# Redesigning a minibinder for a Phytophthora ankyrin repeat domain

The target was an ankyrin repeat-containing domain from Phytophthora cactorum.

Target sequence: MDGAAAGNHLEVVKWFSAHRSGGCTTAAMDGAAANGHLEMAQWLHEHRVEGCTTAAMDAAGTNGHLDVVKWLHEHRSEGCTTAAMDGAAGSGAFEVLQWLHCNRTEGCSSEAMNYAAGAGLLKIIQWLHRYRH

Starting minibinder: NEEDEEEIERLKKDIKVLERILNSPDMQGEGDALTRKAIQRLLIKKKKELKRVRKRSGYSDDSTDTSKKKKKKS

Modelled complex:
């Protein structure tokens, strides 16, 4: 079930859930979130109890899936770590970076600037210097 | 040309920003060493590009085309 959820195979996930075969873990929602599969994450939320970890929002943020990040914020309680903002900064996901800054409290680490500088993302470098110092 | 002039100004602005950040007091800690190095590499890259664009712009500089002081010899 976890692999099918990460791959956005909703009919396969529904089949496994109905037959109670194959283990579902937090990796299902974490993987769906990481890959931007909002409907899958919503389905797992409504029909399963396993939930997710901070990896869901961290990876969704790193991969630029703002709709998933917002949904996790509003409907889940697991939250994120500094990896969400650090990853968004390094990946160029500027809208996600700004949203996390305004709506979450976990913040970023010094890796946010290191990653942004390593990727040559000047706009994000300037933003981090202004708003995260 | 105008494109080169705009790129030169953008590169100058980028360089100023990077130098300001690199020289900021909050960037001088021992924990900032990797970040300082990454910014330094980016700064070097921008300075090389500026030099390249200026050299290109100098070769196409109007100083040879717009020498208006002398008419063609009659």
């Amino acid at each position: 079930m976890d692999g099918a959820a990460a791959g956005n195979h909703l009919e396969v996930v529904k089949w496994f859930s109905a037959h109670r075969s194959g283990g579902c873990t937090t990796a299902a929602m974490d993987g769906a979130a990481a890959n931007g599969h909002l409907e899958m994450a919503q389905w797992l939320h409504e029909h399963r109890v396993e939930g997710c970890t901070t990896a869901a929002m961290d990876a969704a943020g790193t991969n630029g899936h703002l709709d998933v990040v917002k949904w996790l914020h509003e409907h889940r309680s697991e939250g994120c770590t500094t990896a969400a903002m650090d990853g968004a900064a390094g990946s160029g996901a500027f809208e996600v970076l700004q949203w996390l800054h305004c709506n979450r409290t976990e913040g970023c680490s010094s890796e946010a600037m290191n990653y942004a500088a390593g990727a040559g993302l000047l706009k994000i470098i300037q933003w981090l210097h202004r708003y995260r110092h | 040309n105008e494109e080169d002039e705009e790129e030169i100004e953008r590169l100058k602005k980028d360089i100023k920003v990077l130098e300001r950040i690199l020289n900021s007091p909050d960037m001088q800690g021992e924990g900032d060493a990797l970040t300082r190095k990454a910014i330094q590499r980016l700064l070097i890259k921008k300075k090389k590009e500026l030099k390249r664009v200026r050299k290109r712009s100098g070769y196409s500089d109007d100083s040879t085309d717009t020498s208006k002081k002398k008419k063609k010899k009659s």

All structures and binding effects described here were predicted by computer, and none was measured.

Trial 1. D14F replaced an aspartate in the binder's first helix that rested against the target's L122. This change likely disfavored complex formation by a large margin, and no reliable pose emerged. A neighboring leucine might seem to invite a hydrophobic partner, but the phenyl ring may have been too bulky, or the lost charge may have mattered.

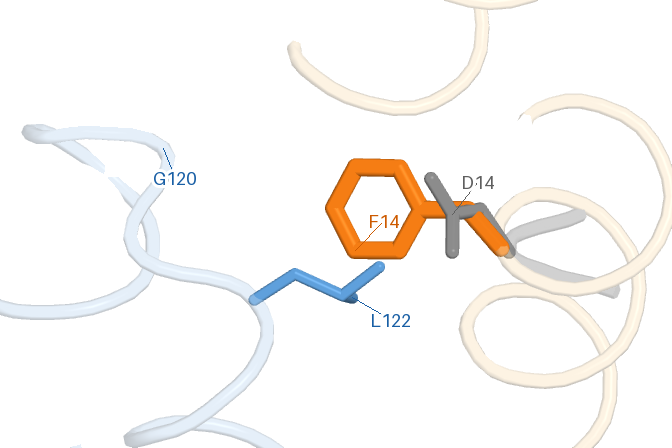
D14F near target G120 and L122, laid onto the earlier pose, with the old side chain in gray, the new one in orange and target residues in blue. The close-ups each come from a single predicted structure, whose polar contacts are dashed; the text follows the consensus of the predictions, so the two can differ.

Trial 2. D14N swapped the same aspartate, beside target L122, for its neutral amide counterpart. In the prediction, this form performed worse than the incumbent, still the starting design, and its placement was uncertain. Since asparagine is nearly the same size, the carboxylate itself probably mattered, although the contact with leucine did not explain why.

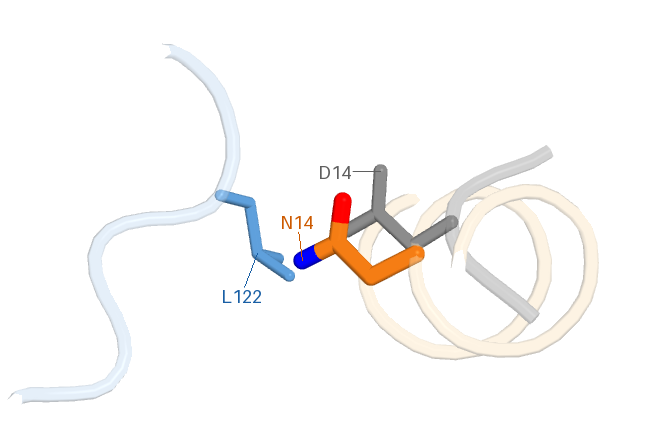
D14N beside target L122.

Trial 3. D14S+L34I shortened the residue facing target L122 and reshaped a second-helix leucine that grazed target N114. According to the prediction, the variant bound worse than the incumbent. No dependable pose was found. Losing the aspartate may again have been costly, but the two changes could not be separated.

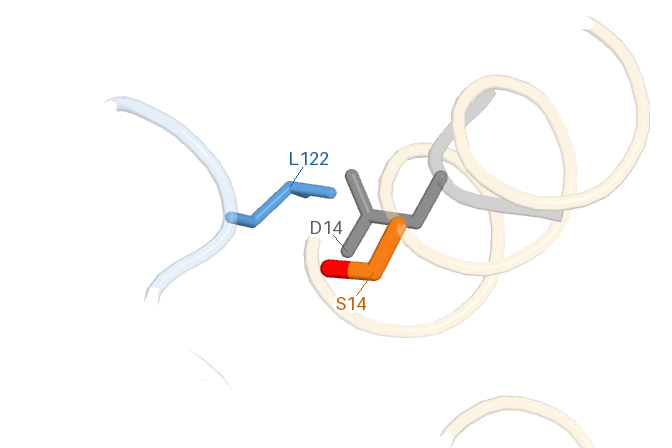
D14S beside target L122.

Trial 4. D26N neutralized a binder loop residue that brushed the target's H129 and H133. When it was introduced, predicted binding was essentially unchanged, and the incumbent stayed. The asparagine kept only a faint contact with H133, suggesting that the charge at this edge of the interface contributed little.

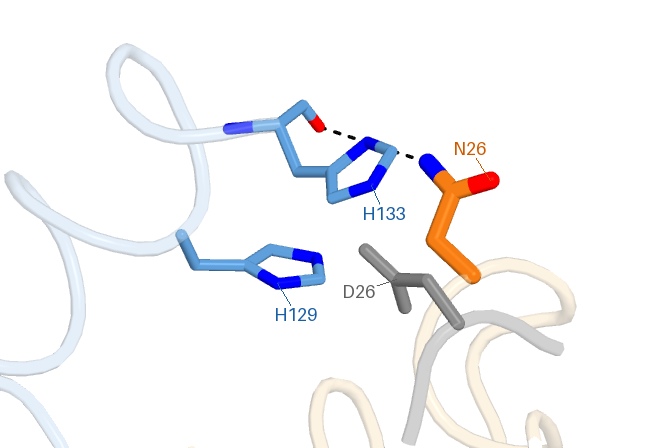
D26N with target H129 and H133.

Trial 5. E5L+Q28R changed a first-helix glutamate and a loop glutamine, neither in steady contact with the target. With this pair in the binder, computed binding stayed put, and neither change was kept. The new side chains also failed to engage the target, which probably explained why such different chemistry had so little effect.

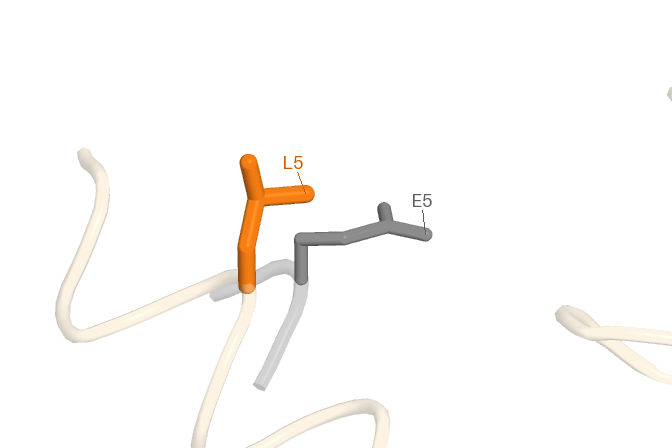
E5L, with the old binder laid onto the new pose and no target residue close enough to draw.

Trial 6. V17T+L34R altered a first-helix valine lying against target Q126 and the second-helix leucine that skimmed target N114. What followed for predicted binding was enhancement, and this variant became the incumbent. Binder T17 touched target L122 as well as Q126, while binder R34 formed a salt bridge with target E111. Elsewhere, binder L18 reached target I125 and binder I39 met target M113, while binder A38 left target A117. Pairing a long, positive side chain with a glutamate was a plausible source of the gain, though this trial alone could not assign credit.

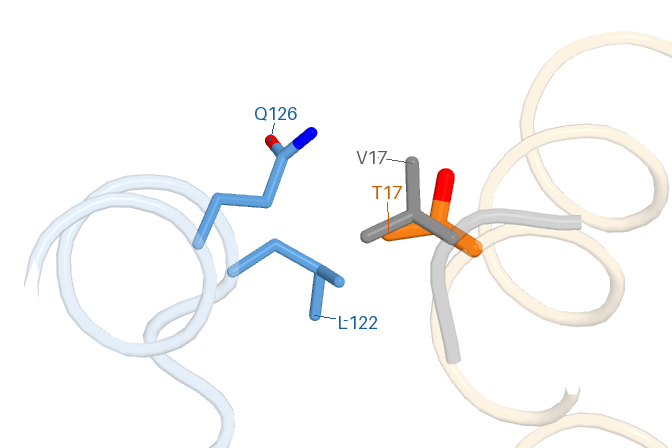
V17T with target L122 and Q126.

Trial 7. T17H+I39W put aromatic rings in place of the threonine touching target L122 and Q126 and the second-helix isoleucine touching target M113. The pair likely disfavored complex formation severely, leaving no trustworthy pose. Either ring, or both, could have crowded the space between the binder's helices and the target.

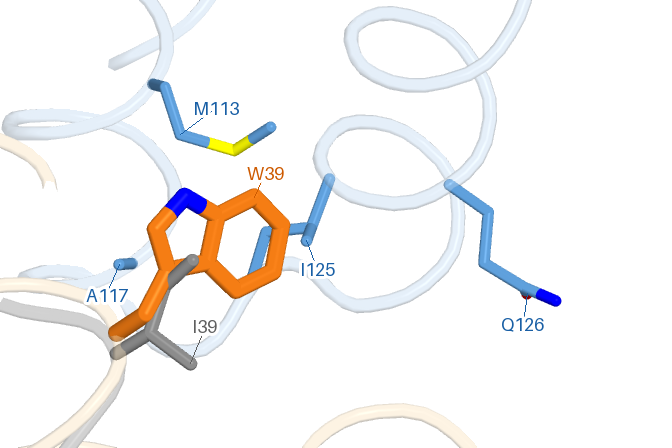
I39W laid onto the earlier pose, with target M113, A117, I125 and Q126.

Trial 8. I21H replaced a first-helix isoleucine nestled against the target's Q126 and H129. Against the target, this form was predicted to perform far worse than the incumbent, and it could not be placed with confidence. Those neighbors are polar, but their side chains also offer surfaces for packing, which a branched hydrocarbon probably covered better than a polar imidazole could.

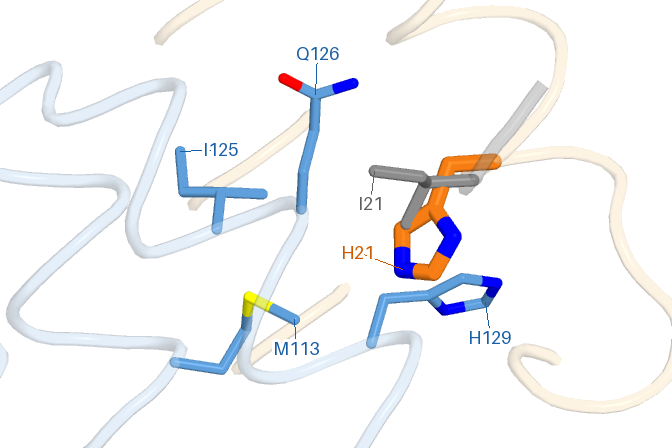
I21H laid onto the earlier pose, with target M113, I125, Q126 and H129.

Trial 9. T17V restored the original valine where threonine touched target L122 and Q126, leaving binder R34 in place. According to the prediction, the variant bound about as well as the incumbent, so T17 was retained. Valine touched the same residues, suggesting that the small, branched shape mattered more than the hydroxyl. This pointed to L34R as the main source of the gain in trial 6.

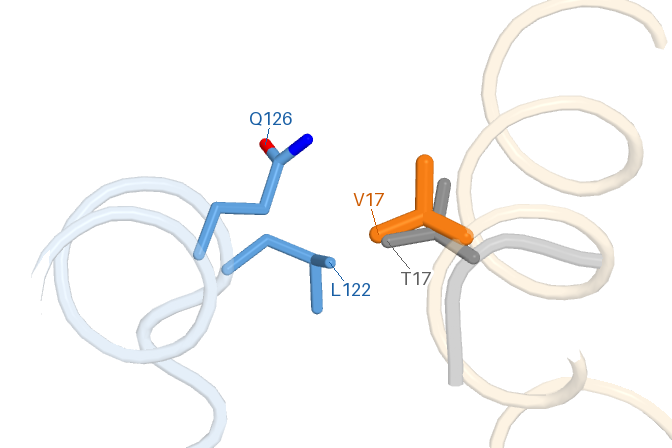
T17V with target L122 and Q126.

Trial 10. S24N enlarged a binder loop serine that only lightly touched target H129. When it was introduced into the incumbent, modelled binding weakened. Yet the asparagine both leaned on H129 and formed a hydrogen bond with it, so the contacts did not account for the loss. The loop may simply have accommodated a small residue more comfortably.

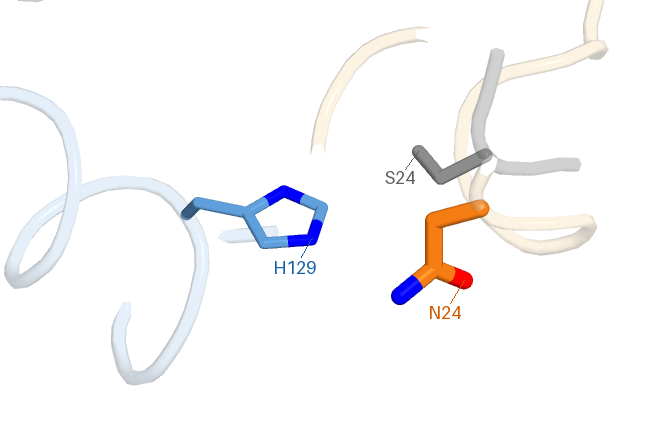
S24N beside target H129.

Trial 11. L18K put a lysine in place of the first-helix leucine that lay against target L122 and I125. With this change, predicted binding went down sharply, and no convincing pose remained. The leucine had covered a hydrophobic patch, where a charged amine would probably have had to shed water without finding a partner.

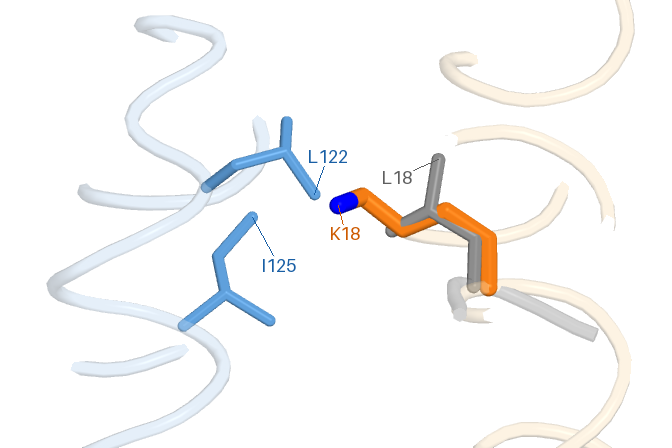
L18K laid onto the earlier pose, with target L122 and I125.

Trial 12. The binder was changed by D32Y, at a second-helix position with no lasting target contact. The prediction showed no net effect, and the change was not carried forward. The tyrosine settled against target S110, binder T35 gained target N114, and binder A38 regained target A117, but binder I39 lost target M113. These gains and losses may have canceled out.

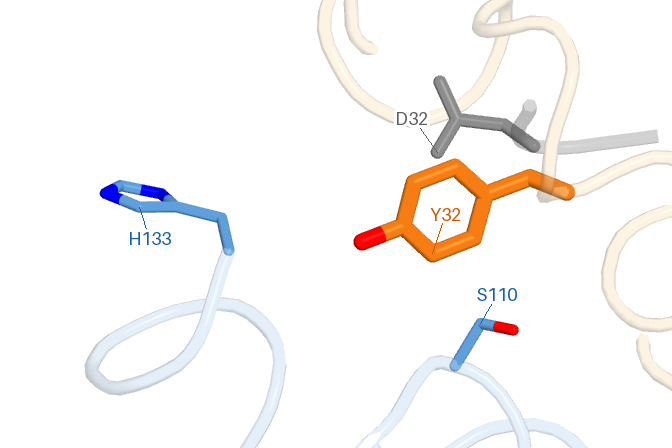
D32Y with target S110 and H133.

Trial 13. T17Y placed a large aromatic side chain where threonine met target L122 and Q126. It likely disfavored complex formation. The tyrosine kept Q126 but lost L122, while binder L18 and I39 lost target I125 and M113, respectively. Binder T35 and A38 picked up target N114 and A117, apparently without making up the difference. The ring may have nudged the binder away from its hydrophobic contacts, consistent with a preference for a compact residue here.

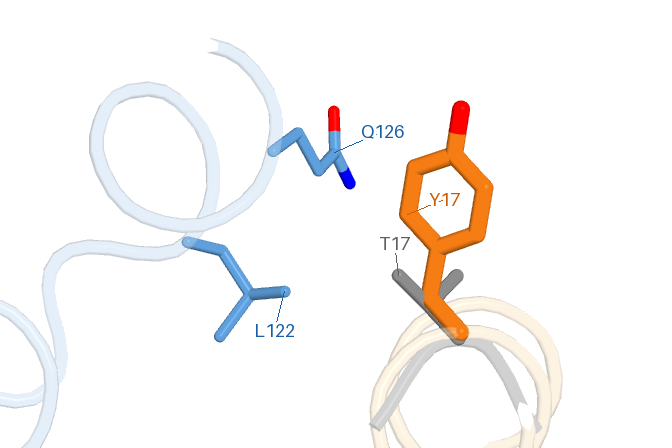
T17Y with target L122 and Q126.

Trial 14. S24K returned to the loop serine at the fringe of target H129, this time with a long, charged replacement. This form was computed to perform worse than the incumbent. The lysine lay along H129, but binder L18 lost its contact with target I125. As with asparagine, more contact with the histidine brought no benefit, again suggesting that this position preferred a small side chain.

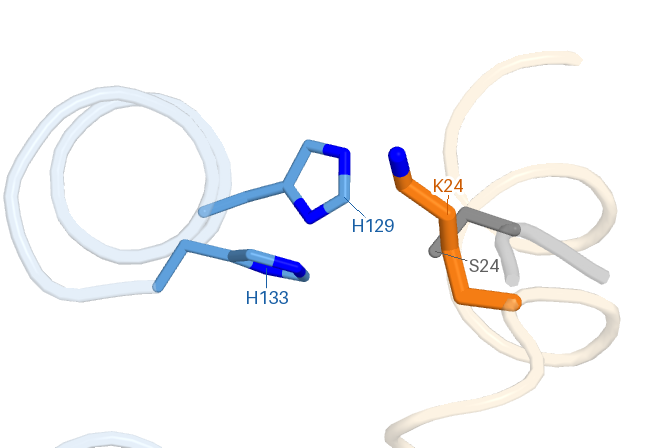
S24K with target H129 and H133.

Trial 15. R20T replaced a first-helix arginine that had no persistent contact with the target. According to the prediction, the variant bound worse than the incumbent. Threonine made no steady contact either, so the interface offered no direct explanation. One possibility was a less stable helix, since threonine is a poorer helix former than arginine.

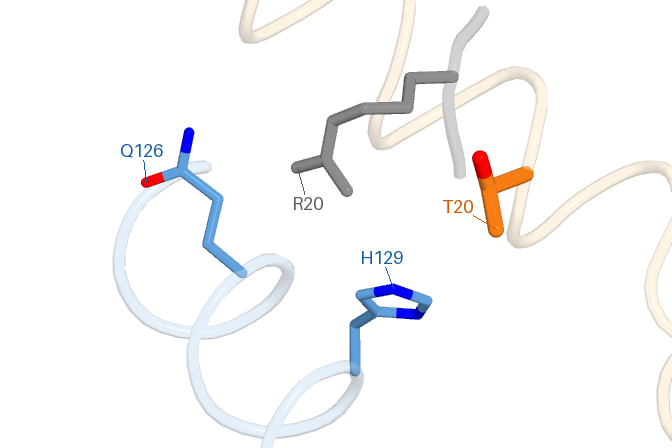
R20T with target Q126 and H129.

Trial 16. T35N changed a second-helix threonine that sat against target M113. When it was introduced, predicted binding improved, and the variant became the incumbent. The asparagine kept the M113 contact and added hydrogen bonding to the target's backbone at S110 and N114. Its amide probably had the reach and geometry to meet polar groups that threonine's shorter hydroxyl arm could not.

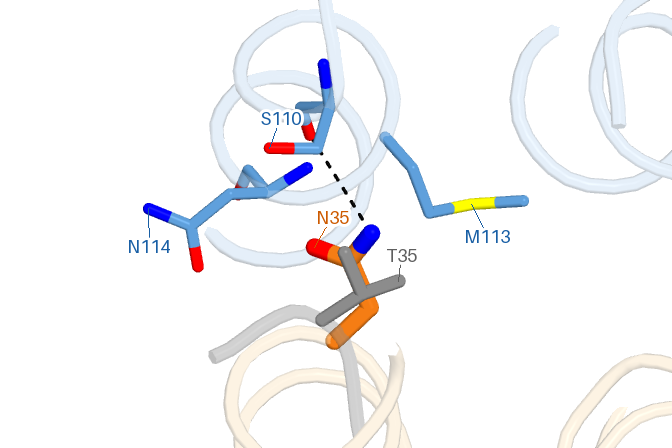
T35N with target S110, M113 and N114.

Trial 17. I39L rearranged the branching of the second-helix residue touching target M113. With this change, computed binding went up, and L39 joined the incumbent. The leucine packed against target M113, A117 and I125, although binder L18 gave up its own contact with I125. Leucine branches farther from the backbone than isoleucine, which probably let it fill this hydrophobic patch more fully at the same size.

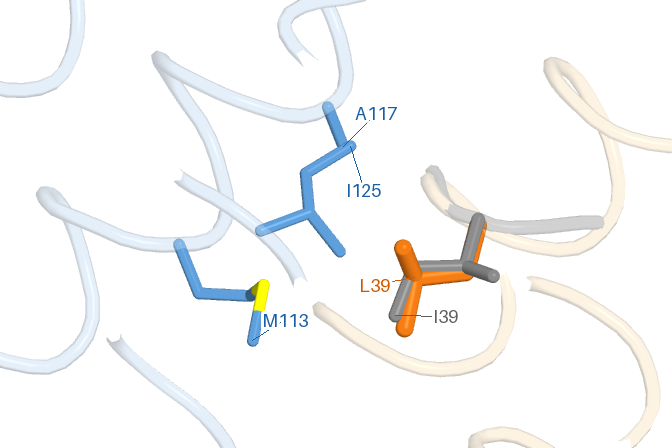
I39L with target M113, A117 and I125.

Trial 18. L18E+N35E replaced the leucine against target L122 and the asparagine that touched target M113 and bonded to the backbone of S110 and N114. What followed for predicted binding was a large impairment, with no reliable pose. Binder E18 would have brought charge to a hydrophobic surface, while binder E35 could not donate hydrogen bonds as the amide could. Either might have been responsible.

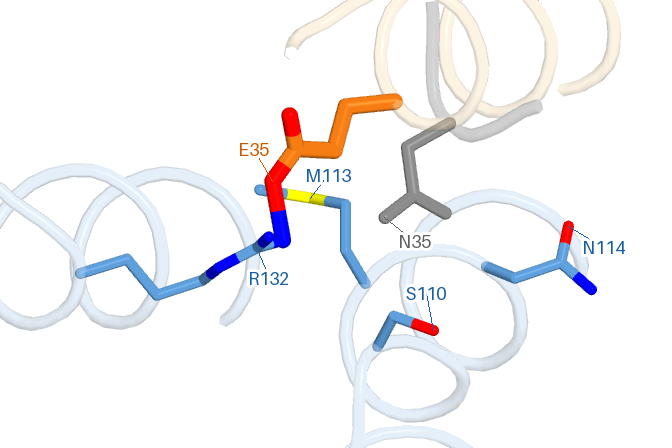
N35E with target S110, M113, N114 and R132.

The best design overall was the one from trial 17, carrying V17T+L34R+T35N+I39L. It was predicted to bind far better than the starting design, and its interface was modelled with confidence.

Final minibinder: NEEDEEEIERLKKDIKTLERILNSPDMQGEGDARNRKALQRLLIKKKKELKRVRKRSGYSDDSTDTSKKKKKKS

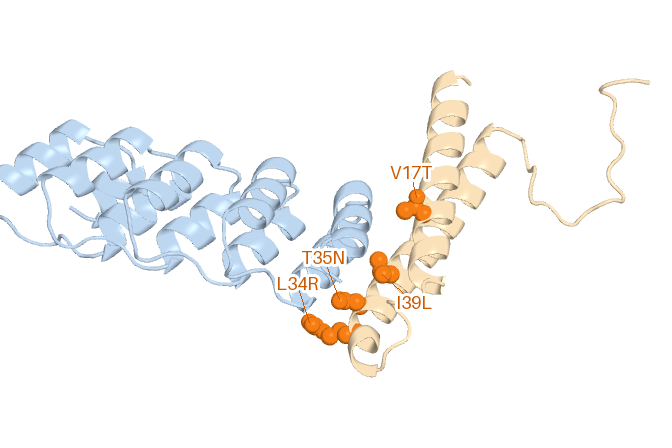
The final complex, with the target in pale blue, the binder in pale orange and side chains that differ from the start as orange spheres.

For this target, the predictions favored aliphatic side chains at the center of the interface. Binder L18 covered target L122, binder I21 met target I125 and H129, and binder L39 spanned target M113, A117 and I125. Binder L42, which was never varied, rested on target A117 and G120. Position 17 suited a small, branched residue, either threonine or valine, against target L122 and Q126.

Around that center, the predictions favored specific polar residues: arginine at binder position 34 to pair with target E111, and asparagine at 35 to bond with the target's backbone at S110 and N114. They also favored keeping binder D14, R20 and the small S24, which formed a hydrogen bond with target H129 in the final model.

The changes to avoid, by the same predictions, were charge at binder position 18, histidine at 21, aromatic bulk at 14 or 17, and larger side chains at 24. Tryptophan at 39 and glutamate at 35 were also suspect, though neither was tried alone.